# Shaping a nanobody against a bacterial DUF488 family protein

The site on this bacterial DUF488 family protein poses a problem of mixed chemistry. Its largely helical surface sets arginines and acidic residues beside leucines, a valine and a phenylalanine, so a binder has to cover nonpolar groups while accommodating charges of both signs.

Target sequence: MERVRIRRVYDPVDPDDGARVLVDRLWPRGVKKSALVLDAWEKSVAPSPDLRRWFAHDPSRWRDFSRRYQAELDAGSEAFGRLLGYARRGCLTLLTATRDVEHSHVAVLRDLLNAERAEEERTGERASPVCFAPDEPGADPD

Starting nanobody (VHH): DVQLVESGGGLVQPGGSLRLSCAASESDLIFYVMAWYRQGPGEQRELVAVITVFGKTKYADSVKGRFTISRDNAKNMVYLLMSNLRPEDTAVYYCNRRDSGPWGQGTQVTVSS

All structures here are predicted, and every verdict on binding comes from computed assessment of their interfaces, not from measurement. Residues are numbered sequentially along each chain, not by an antibody scheme.

At the start, the nanobody's CDR1 stretches from target Arg63 across Val108 and Leu112 to Glu119. CDR2 covers target Gln70, Leu73, Phe80 and Glu116, and CDR3 meets target Glu119 and Arg122. Each variant applies script-chosen swaps to the working design, meaning the best design so far.

## 1. Y32P and R98Y

Together, Y32P in CDR1 and R98Y in CDR3 are predicted to impair binding severely. Binder Tyr32 has no steady target contact, whereas Arg98 forms a salt bridge with target Glu119 and lies against target Arg122, despite their like charges. The variant cannot be placed on the target with confidence. Tyrosine cannot supply the salt bridge, and proline may distort CDR1, but neither swap can be singled out. The starting sequence remains the working design.

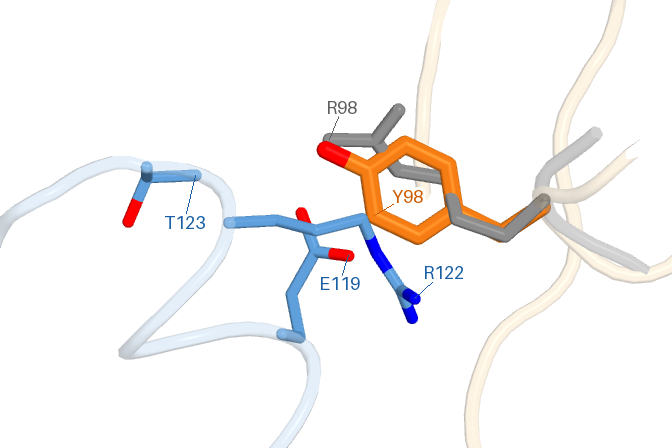
R98Y laid onto the earlier design's pose, with the old side chain in gray, the new one in orange, and target Glu119, Arg122 and Thr123 in blue. Each close-up shows one of several predicted models, with close polar atoms joined by dashes; the text counts only contacts that most of the models share.

## 2. I30F

Predicted affinity decreases sharply with I30F in CDR1. Binder Ile30 rests against target Ser66 and Arg67. Phenylalanine keeps these contacts and also reaches target Gln70, with a backbone hydrogen bond, while binder Val50 gains contact with target Glu119. However, binder Val53 loses target Glu116, binder Phe54 loses target Gln70, and framework Asn73 loses its backbone hydrogen bond to target Arg67. The larger ring may shift the rest of the interface out of register. Ile30 stays.

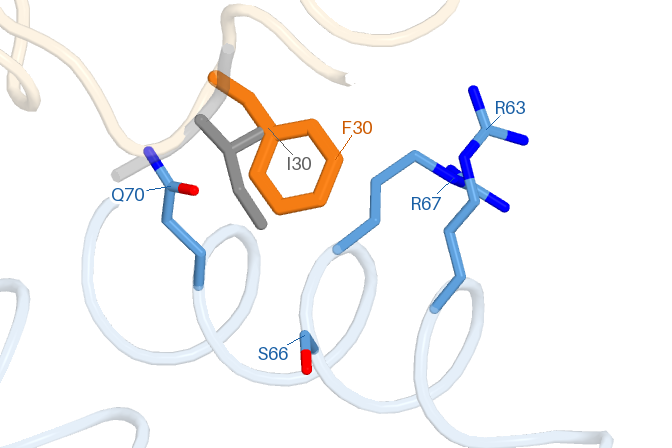
I30F with target Arg63, Ser66, Arg67 and Gln70.

## 3. G55T and G101E

Combining G55T in CDR2 with G101E in CDR3 is expected to enhance affinity. Neither position touches the target consistently before or after, so contacts do not explain the gain. Replacing flexible glycines may steady the loops, though the share of each swap is unknown. Both enter the working design.

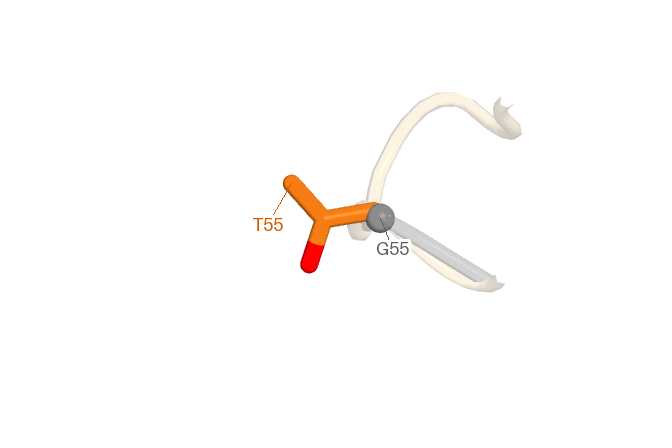
G55T, with no target residue near enough to be drawn.

## 4. F54L

The CDR2 swap F54L is predicted to be harmful. Binder Phe54 spreads over target Gln70, Leu73, Asp74 and Phe80, with a backbone hydrogen bond to Glu116. Leucine reaches only Phe80 and Glu116. Binder Thr52 now leans on Glu116 too, but binder Lys58 loses a salt bridge to target Glu119. Leucine remains nonpolar, yet probably fills this patch less well than a broad, flat ring. The swap is dropped.

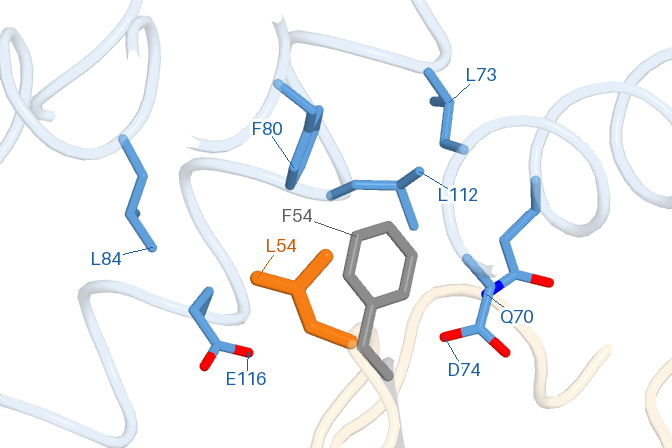
F54L with target Gln70, Leu73, Asp74, Phe80 and Glu116 among the surrounding residues.

## 5. T52K

T52K, also in CDR2, is expected to reduce affinity. Binder Thr52 hydrogen-bonds to target Glu116, whereas lysine only grazes Glu116 and Glu119 despite its complementary charge. Binder Lys58 also loses its salt bridge to target Glu119 and its contact with Thr123. A short hydroxyl side chain seems to suit this spacing better than a long cation, which may disturb the existing lysine. The working design keeps Thr52.

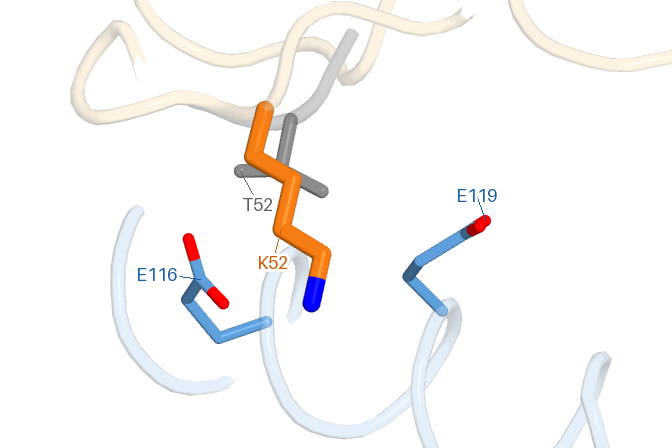
T52K beside target Glu116 and Glu119.

## 6. F31I

With F31I in CDR1, predicted affinity decreases steeply. Binder Phe31 nestles among target Ser66, Val108, Asp111 and Leu112, and with isoleucine no reliable binding arrangement emerges. The ring probably spans this partly nonpolar surface in a way that a shorter, branched side chain cannot. Phe31 is retained.

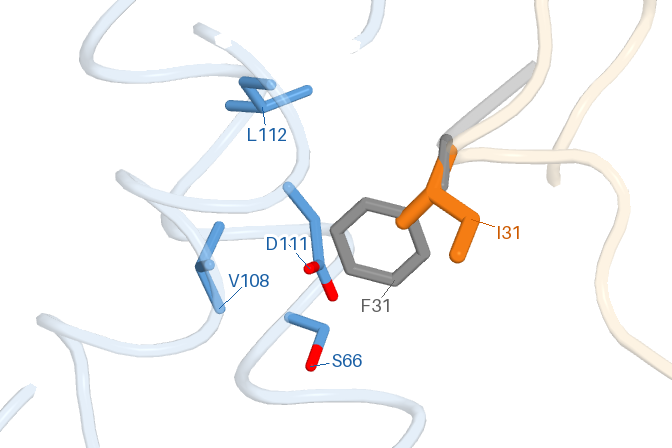
F31I with target Ser66, Val108, Asp111 and Leu112.

## 7. S27Y and D28E

The CDR1 pair S27Y and D28E is predicted to be harmless, leaving binding about the same. Binder Ser27 brushes target Arg63, while tyrosine finds no lasting contact. Binder Glu28, like Asp28, lies against Arg63 and forms salt bridges with target Arg63 and Arg67, suggesting that these flexible side chains accommodate either acid. Elsewhere, the salt bridge from binder Lys58 to target Glu119 disappears. Neither swap is carried forward.

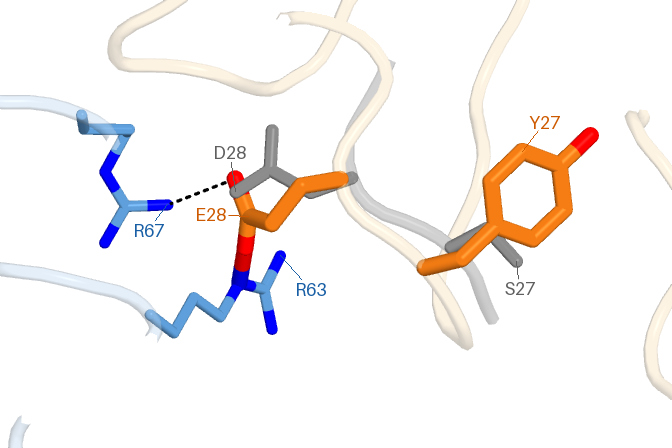
S27Y and D28E with target Arg63 and Arg67.

## 8. F31L and F54Y

Making F31L in CDR1 alongside F54Y in CDR2 is expected to reduce affinity greatly. The original rings cover separate patches, binder Phe31 around target Val108 and Leu112, and binder Phe54 around target Leu73 and Phe80. The variant's placement is too uncertain to give new contacts. Losing one ring, adding a hydroxyl to the other, or both could be responsible. The working design is unchanged.

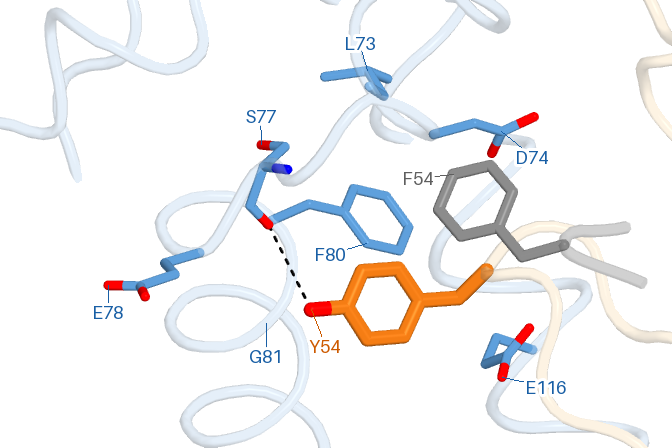
F54Y near target residues including Leu73, Asp74, Phe80 and Glu116.

## 9. V53G

V53G in CDR2 is predicted to be very harmful. Binder Val53 sits against target Leu112 and Glu116 and makes a backbone hydrogen bond to Gln70. The glycine variant yields no trustworthy complex. Glycine can still make backbone hydrogen bonds, so the likely costs are lost nonpolar contact and a looser loop next to binder Phe54. Valine stays.

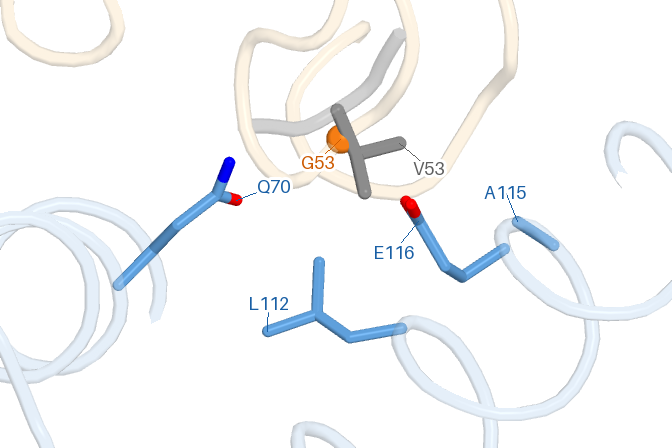
V53G with target Gln70, Leu112, Ala115 and Glu116.

## 10. D28L

Predicted affinity increases with D28L in CDR1. Binder Asp28 forms salt bridges with target Arg63 and Arg67, and leucine gives these up to lie against both residues. Binder Glu26 also gains a backbone hydrogen bond to Arg63, and binder Ile30 reaches target Gln70. Arginine has a hydrocarbon stem beneath its charged tip, and covering that stem may be worth more than salt bridges that compete with water. Leu28 joins the working design.

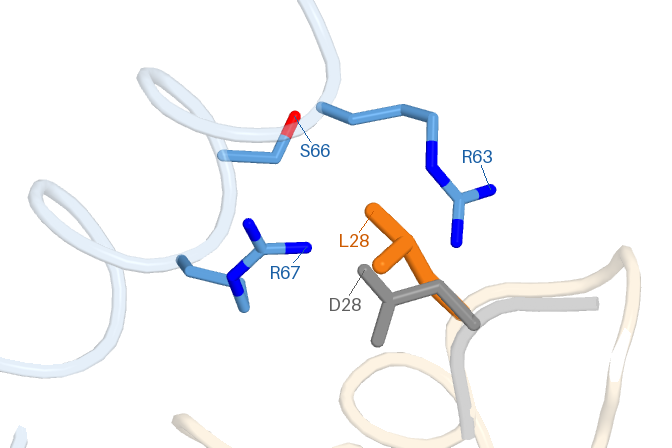
D28L with target Arg63, Ser66 and Arg67.

## 11. T55S

The CDR2 swap T55S is predicted to improve binding. Neither threonine nor serine holds a steady contact with the target. Over in CDR3, binder Asp99 gains a salt bridge to target Arg122, while binder Arg98 no longer lies closely against target Glu119. The contacts do not show how removing a methyl group produces these shifts. Ser55 is carried forward.

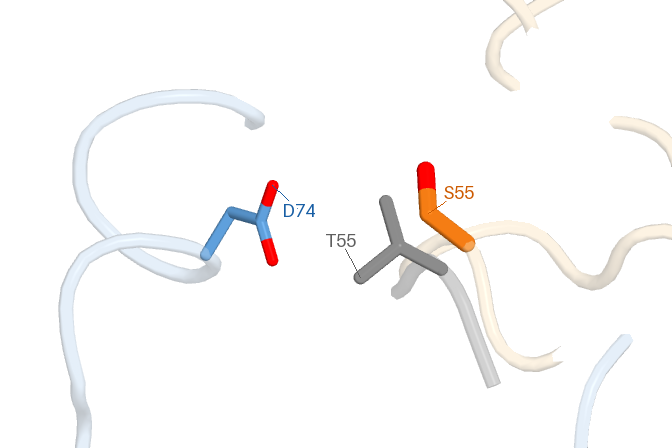
T55S near target Asp74.

## 12. L28R

L28R in CDR1 is predicted to impair binding severely. Binder Leu28 lies along target Arg63 and Arg67, but with arginine the nanobody finds no dependable position. Charge repulsion is a plausible cause, since this position accommodates aspartate, glutamate and leucine, none of them positive. The working design keeps Leu28.

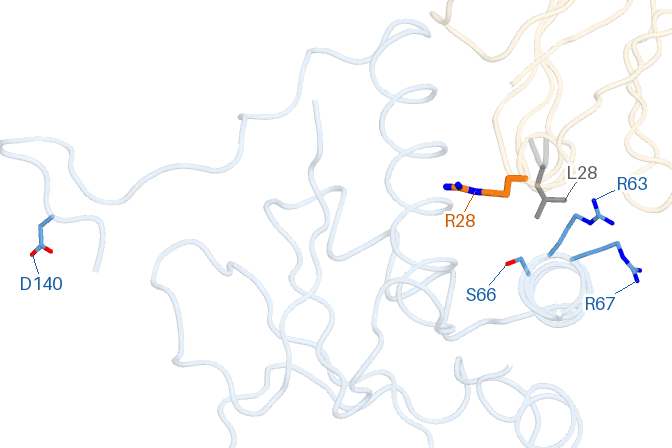
L28R with target Arg63, Ser66, Arg67 and Asp140.

## 13. F54L

Applied to the updated working design, F54L is again expected to reduce affinity. Leucine keeps target Asp74 and Phe80 and adds contact and a backbone hydrogen bond with Glu116, but gives up Gln70 and Leu73. Binder Phe31 also loses target Leu112. New contacts from binder Val53, Ser55 and Arg98 to target Ala115, Asp74 and Glu119, respectively, do not compensate. Both leucine variants lose this position's hold on Gln70 and Leu73, which suggests that the ring's reach matters. Phe54 remains.

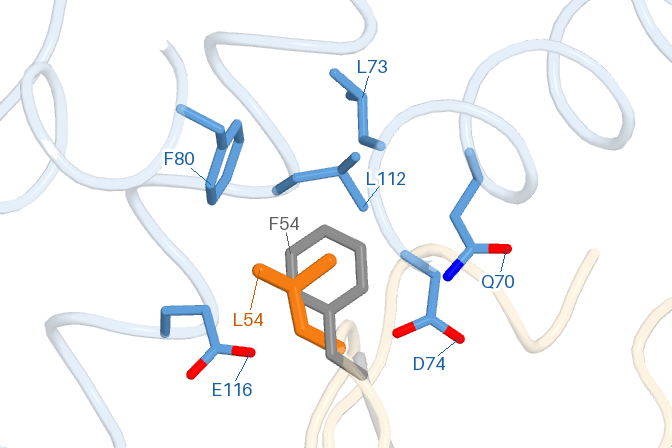
F54L with target Gln70, Leu73, Asp74, Phe80, Leu112 and Glu116.

## 14. Y32I and K58R

Predicted affinity is essentially unchanged by Y32I in CDR1 with K58R in CDR2. Binder position 32 has no steady target contact with either side chain. Arg58, like Lys58, forms a salt bridge with target Glu119 and touches Thr123, so either cation appears to serve. Binder Val53, Phe54 and Arg98 gain contacts with target Ala115, Glu116 and Glu119, respectively, without net benefit. The pair is not adopted.

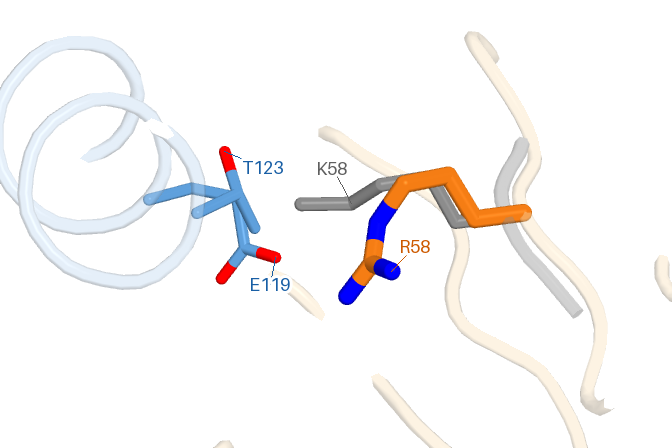
K58R with target Glu119 and Thr123.

## 15. F54Y

On its own, F54Y is predicted to be highly harmful. Binder Phe54 fits against target Gln70, Leu73, Asp74 and Phe80, whereas the tyrosine variant cannot be confidently positioned. The added hydroxyl may crowd the patch or be buried without a hydrogen-bond partner. This swap could therefore account for the result of variant 8, leaving the effect of F31L unresolved. It is discarded.

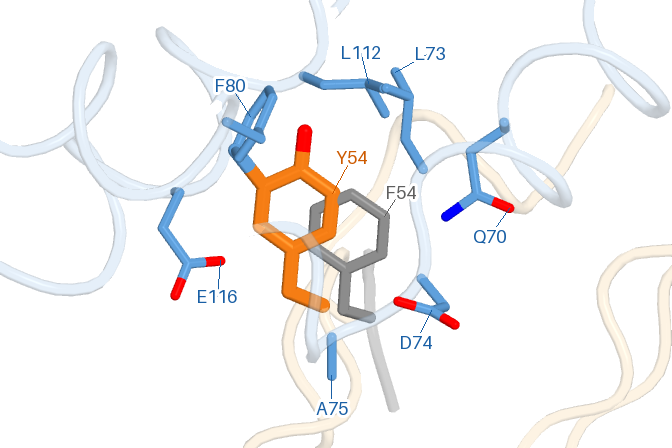
F54Y with target Gln70, Leu73, Asp74, Ala75, Phe80, Leu112 and Glu116.

## The resulting design and what the target favors

The best design overall is variant 11, which differs from the start by D28L, G55S and G101E. Its interface is modelled with confidence, and its predicted binding is much improved.

Final sequence: DVQLVESGGGLVQPGGSLRLSCAASESLLIFYVMAWYRQGPGEQRELVAVITVFSKTKYADSVKGRFTISRDNAKNMVYLLMSNLRPEDTAVYYCNRRDSEPWGQGTQVTVSS

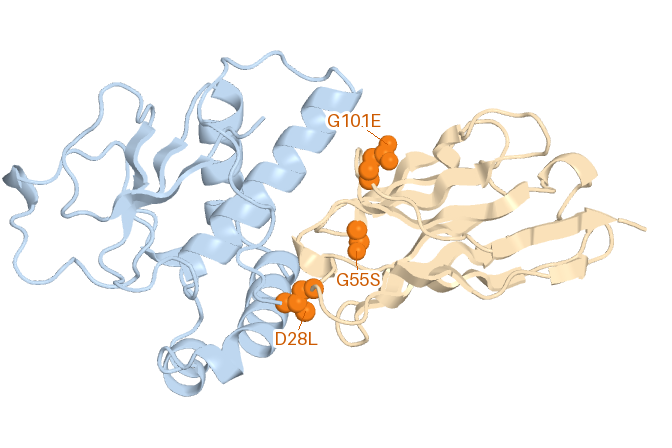
The whole final complex, with the target in pale blue, the binder in pale orange and the side chains that differ from the start as orange spheres.

The predictions favor an interface carried by closely fitted nonpolar side chains: binder Phe31 against target Val108 and Leu112, binder Val53 against target Leu112 and Glu116, and binder Phe54 against target Leu73 and Phe80. Beside target Arg63 and Arg67, they prefer leucine at binder position 28, although acids are tolerated, and isoleucine over phenylalanine at position 30.

On the acidic side, they favor threonine over lysine at binder position 52, near target Glu116, and accept lysine or arginine at position 58, opposite target Glu119. Binder Arg98 and Asp99 pair with target Glu119 and Arg122, though neither is tested alone. Among positions without steady contacts, serine is preferred to threonine at 55, while the separate value of Glu101 is unknown.

The predictions argue against a positive charge at binder position 28, a bulky ring at 30, isoleucine at 31, glycine at 53, and Y32P combined with R98Y. At position 54 they favor keeping phenylalanine, even over relatives as close as leucine and tyrosine.